Mutating a nanobody against a DUF5655 protein

The target was the DUF5655 domain-containing protein from Pedobacter quisquiliarum.

Target sequence: MTNMVFNDPQLAEFLSRKSAHSKLLLAHLVSAFDEIGEVHVHATKTMVGFRRRRNFAYIIQFGKGFIDFLLPFKEPFEDNLCFRKISQLPGEQTYNHHIRIMAAEDINEEVRFYMQKAYGLAD

Starting nanobody, numbered sequentially along the chain: QVQLQESGGGLVQAGGSLRLSCAASGSKRRMRKMGWYRQAPGKQRELVAVIYGLFMMFADSVKGRFTISRDNAKNTVYLQMDSLRPEDTAVYYCNAGNGFFGKDGYWGQGTQVTVSS

All structures and effects on binding described here were computed by a prediction model, not measured in a laboratory.

The first variant changed F to V at position 58, in the binder's CDR2, and ranked lower than the starting design. A large aromatic side chain had become a small branched one, but neither design could be placed reliably on the target, so no contact explained the difference. F58 stayed.

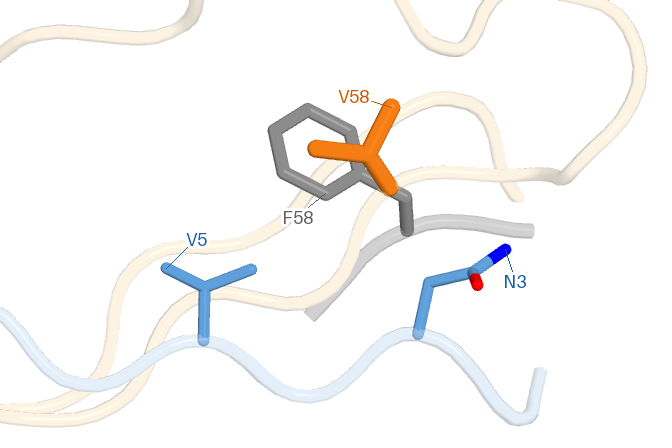
F to V at position 58, with the old side chain in gray, the new one in orange, and target residues N3 and V5 in blue. These views use one predicted model apiece and draw its polar contacts as dashes; the discussion ignores those that don't recur across predictions.

Two CDR2 mutations came next, G to H at position 53 and L to I at position 54, and the variant ranked far higher. The binder now had a defined position on the target. Its H53 lay against target V30, D34, V39 and V41 and hydrogen-bonded to the V39 backbone, while I54 met the hydrophobic target residues L11 and V41. Both new residues also bonded through their backbones to target N7. Histidine plausibly filled space that glycine left empty, although neither mutation was tested alone. This became the best design so far.

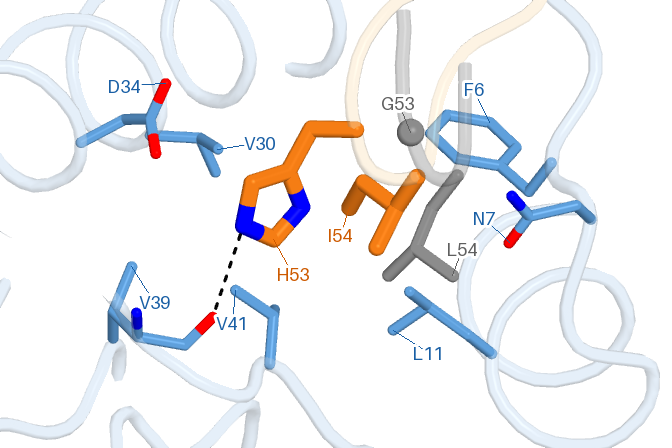
G to H at position 53 and L to I at position 54, with target N7, L11, V30, D34, V39 and V41.

Combining R to K at position 32 in CDR1 with F to W at position 100 in CDR3 left the ranking about the same. Lysine kept arginine's salt bridge to target D34 and added a hydrogen bond to that residue's backbone. Binder F100 had rested on target A27, whereas the bulkier tryptophan only grazed A27 and S31. A gain and a loss may have cancelled, and the pair was not kept.

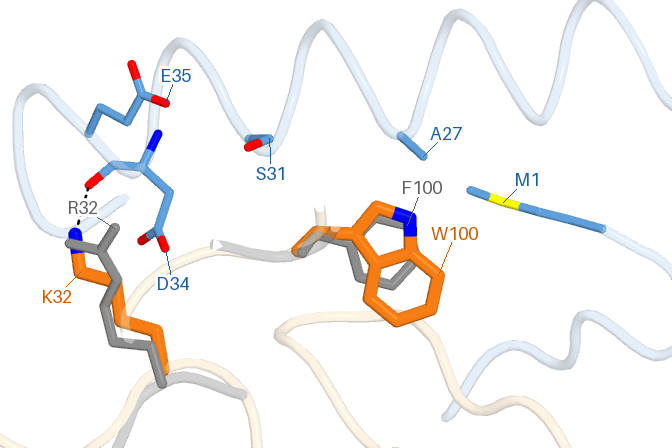
R to K at position 32 and F to W at position 100, with target A27, S31, D34 and E35.

Y to N at position 52, together with H to R at position 53, was computed to be unfavorable. Binder Y52 had touched target S31 and D34 and hydrogen-bonded to D34, but the shorter asparagine hardly reached the surface. Arginine formed a salt bridge with D34 while giving up histidine's contacts with target V30 and V41. Nearby, binder I54 lost target L11, and binder F55 lost target L26 and V30. The new charge pair apparently could not make up for the poorer fit.

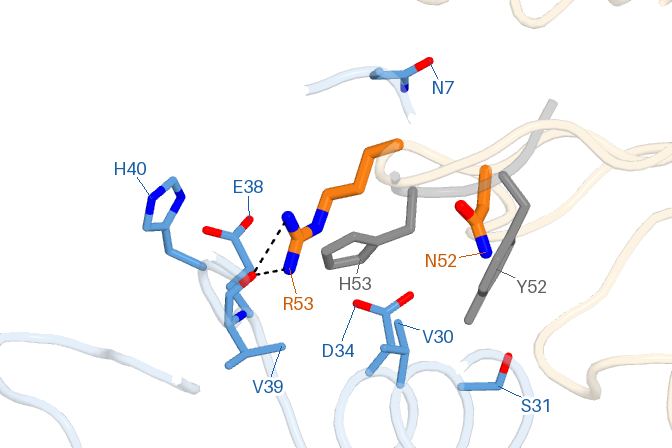
Y to N at position 52 and H to R at position 53, with target N7, V30, S31, D34 and V39.

On its own, R to K at position 32 was predicted to strengthen binding. Lysine again preserved the salt bridge to target D34 and gained the hydrogen bond to its backbone, suggesting that a compact charged tip suited this spot on the helix. The result also implied that tryptophan at binder position 100 had offset the benefit earlier. K32 joined H53 and I54 in the best design so far.

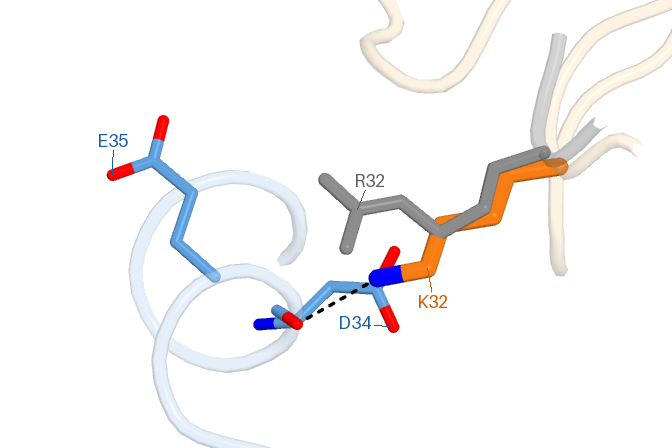
R to K at position 32, with target D34 and E35.

With F to T at position 58, the design ranked far lower. Threonine retained the backbone hydrogen bond to target N3 but lost the ring's contact with target V5. Backbone pairing with this target strand therefore seemed insufficient without a large side chain to cover the valine.

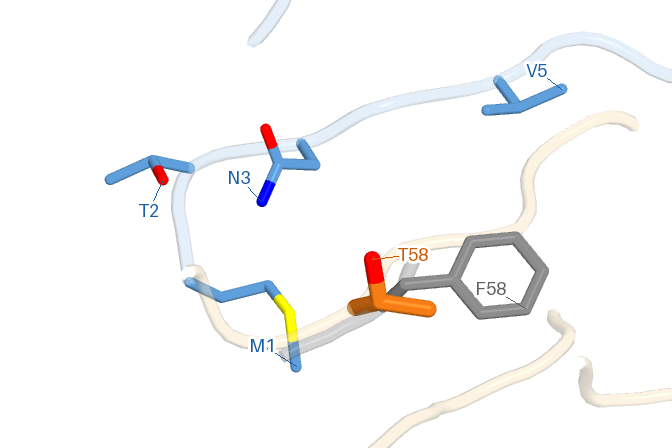
F to T at position 58, with target M1, T2, N3 and V5.

I to L at position 54 and A to V at position 59 were together computed to be roughly neutral. Leucine kept isoleucine's contacts with target F6, L11 and V41 and also reached V30, as might be expected of a similarly sized hydrophobic residue. Binder position 59 only brushed the target's N-terminus in either form. Hydrogen bonds shifted around binder K32, Y52 and H53 without evident net benefit, and neither mutation was adopted.

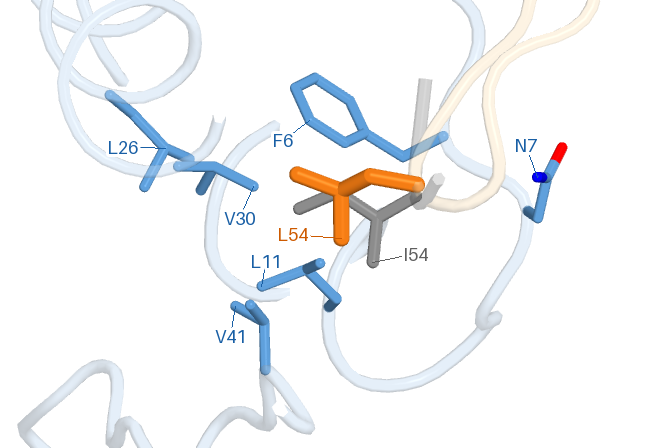
I to L at position 54, with target F6, L11, V30 and V41.

A variant carrying R to K at position 30 and I to G at position 54 ranked far lower, and its placement on the target became uncertain. Binder R30 had made no consistent contact, whereas I54 had nestled among target F6, L11 and V41. Removing that hydrophobic side chain was the likelier cause, though the paired change could not establish it.

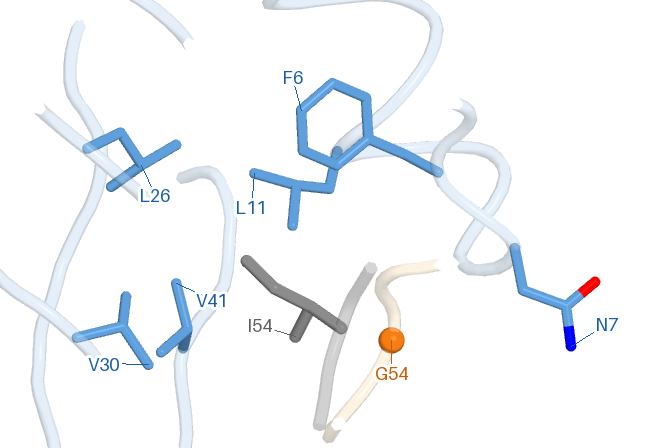
I to G at position 54, with target F6, N7, L11 and V41.

The single mutation I to V at position 54 was predicted to weaken binding greatly. Valine held the backbone bond to target N7 and still touched L11, but no longer reached F6 or V41. Binder H53 also lost target V41, and binder F55 lost target L26. Valine is only one carbon smaller than isoleucine, so this patch appeared to demand reach as well as hydrophobicity.

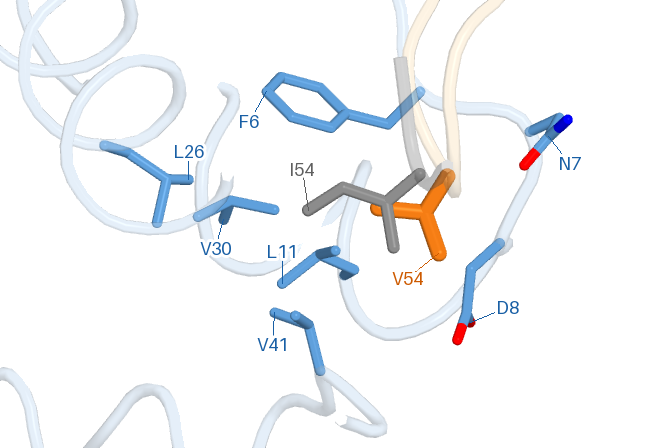
I to V at position 54, with target F6, N7, L11, L26 and V41.

Changing F to H at position 58 was computed to be strongly unfavorable. Phenylalanine had paired with the backbone of target N3 and covered V5, while the histidine variant gave no dependable complex to inspect. A smaller, more polar ring may have been a poor partner for valine, but there were no new contacts to confirm this.

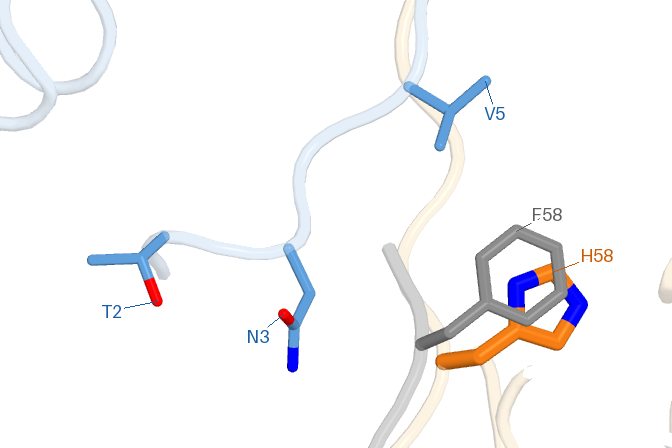
F to H at position 58, with target T2, N3 and V5.

The next variant paired I to F at position 51 with F to G at position 101, and it ranked lower. Binder position 51 had no lasting contact before or after. Binder F101 had spread across target L24, A27, H28 and S31, all on one helix, and glycine engaged none of them. Binder F100 picked up target L24, but binder H53 and F55 lost hydrophobic contacts. The missing ring probably mattered most, although an indirect effect of F51 remained possible.

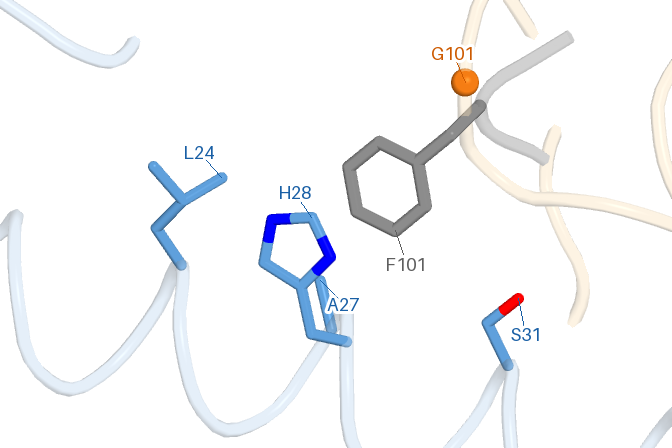
F to G at position 101, with target L24, A27, H28 and S31.

H to D at position 53, made alongside F to N at position 100, was predicted to weaken binding sharply. Aspartate lost histidine's contacts with target V30 and V41 and brought a negative charge close to target D34 and E38. Asparagine traded the contact with target A27 for a hydrogen bond to E35, and binder I54 slipped away from target F6 and L11. Repulsion and lost hydrophobic contact may both have contributed, despite a new salt bridge between binder K32 and target E38.

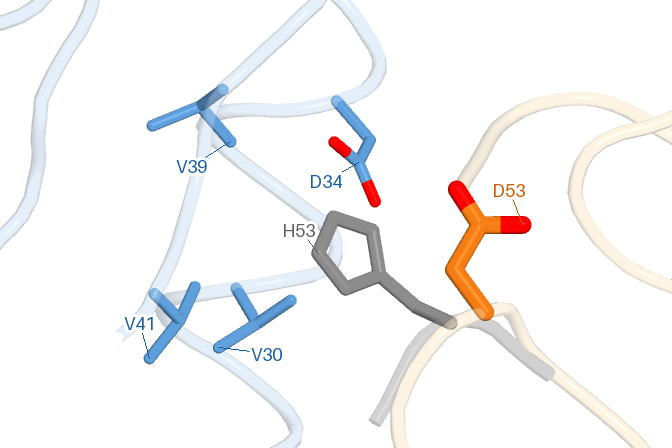
H to D at position 53, with target V30, D34, V39 and V41.

After F to Y at position 58, the ranking was essentially unchanged. Tyrosine preserved both the backbone bond to target N3 and the contact with V5. Set beside valine, threonine and histidine, it suggested that this position favored a six-membered aromatic ring, with or without a hydroxyl. The best design so far retained F58.

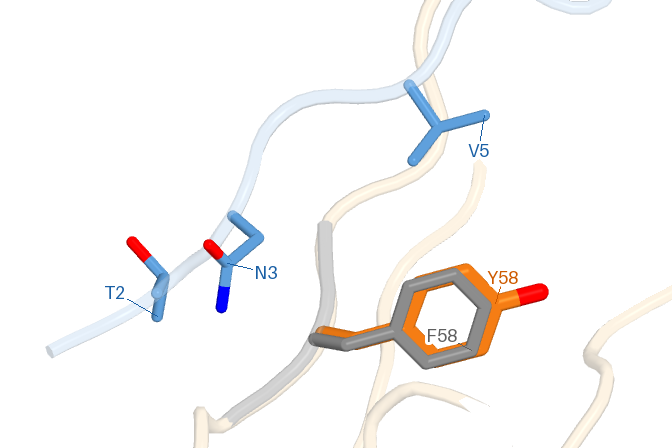
F to Y at position 58, with target T2, N3 and V5.

F to L at position 101 ranked far lower. Leucine touched target H28 but let go of L24, A27 and S31, and binder H53 and F55 lost target V41 and L26, respectively. The broad, flat ring seemed to cover the helix in a way that neither leucine nor glycine could. The contacts did not explain why the drop exceeded that of the glycine variant, which had also carried F51.

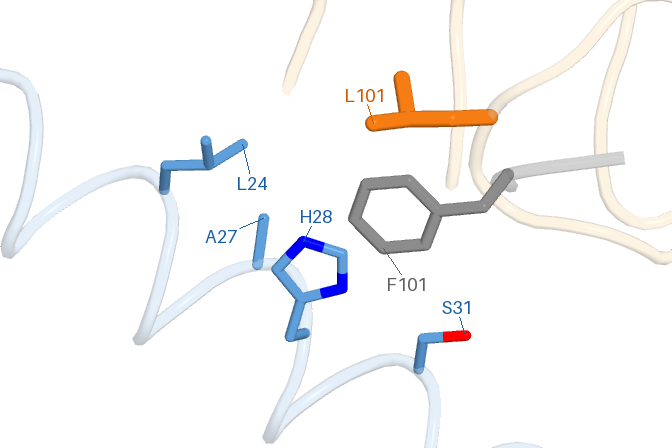
F to L at position 101, with target L24, A27, H28 and S31.

Together, Y to W at position 52 and I to V at position 54 were computed to be highly unfavorable. Tryptophan maintained the hydrogen bond to target D34 and added contacts with V30 and S31. Valine touched target D8 and L11 but again missed F6 and V41. Since valine alone had caused a large drop, it could account for this one, and tryptophan did not rescue it.

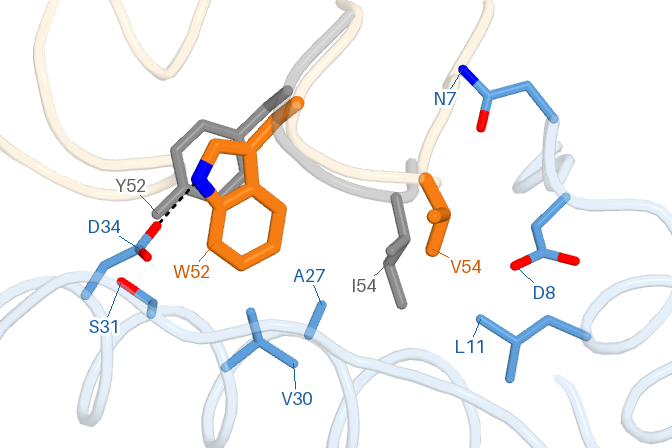
Y to W at position 52 and I to V at position 54, with target D8, L11, V30, S31 and D34.

A variant with R to F at position 29 and M to I at position 57 ranked higher. Binder position 29, in CDR1, made no persistent contact with either side chain. Binder M57 had leaned on target M4, whereas isoleucine only skimmed T2, N3 and M4. These contacts did not explain the gain, and neither mutation could be credited separately. Both entered the best design so far.

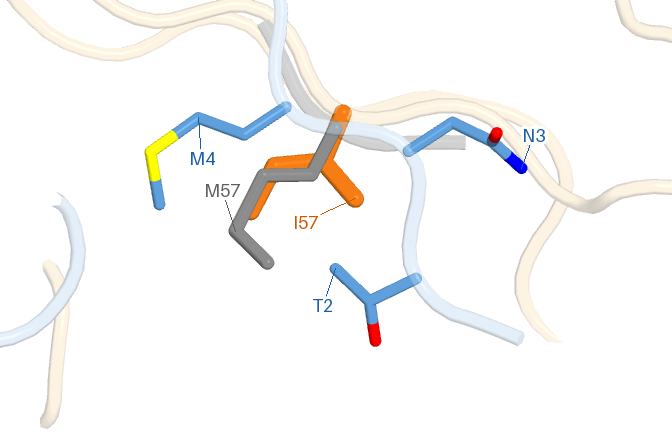
M to I at position 57, with target T2, N3 and M4.

In CDR3, N to P at position 98 with F to Y at position 100 was predicted to weaken binding. Binder position 98 did not consistently engage the target in either form. Tyrosine gave up phenylalanine's contact with target A27 and scarcely met S31. Farther away, binder I57 gained target M4 while binder F58 lost target V5. Proline may have constrained the loop, or the hydroxyl may have suited the nonpolar alanine poorly. Neither was kept.

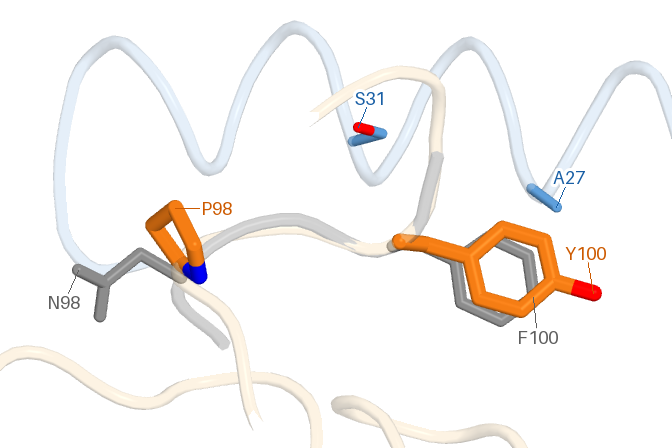
N to P at position 98 and F to Y at position 100, with target A27 and S31.

The best design overall carried R to F at position 29, R to K at position 32, G to H at position 53, L to I at position 54 and M to I at position 57. It ranked far higher than the start, and its interface was predicted with moderate confidence.

Final sequence: QVQLQESGGGLVQAGGSLRLSCAASGSKFRMKKMGWYRQAPGKQRELVAVIYHIFMIFADSVKGRFTISRDNAKNTVYLQMDSLRPEDTAVYYCNAGNGFFGKDGYWGQGTQVTVSS

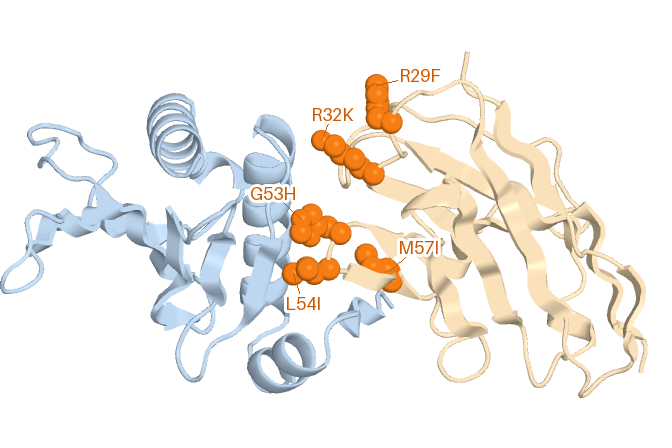
The whole final complex, with the target in pale blue, the binder in pale orange, and side chains that differ from the start as orange spheres.

The predictions favored a binder whose CDR2 paired with the target's N-terminal strand and covered the hydrophobic surface beside it. The backbones of binder I54, M56 and F58 bonded to those of target N7, V5 and N3, and framework residues D60 and K63 also bonded to target N3. Binder position 54 called for the reach of isoleucine or leucine toward target F6, L11 and V41, and position 58 for phenylalanine or tyrosine over target V5. Binder F55, never varied, bridged target M4 and F6 on the strand and L26, A27 and V30 on the helix.

Along that helix, the predictions favored phenylalanine at binder position 101 and, less certainly, at position 100. Target D34 was met by a salt bridge from binder K32 and a hydrogen bond from Y52, with H53 fitted against the neighboring target valines. The changes to avoid were shorter side chains at position 54, smaller residues at position 58, loss of the ring at position 101 and, probably, a negative charge at position 53. Added polar contacts generally did not compensate when these hydrophobic contacts were lost.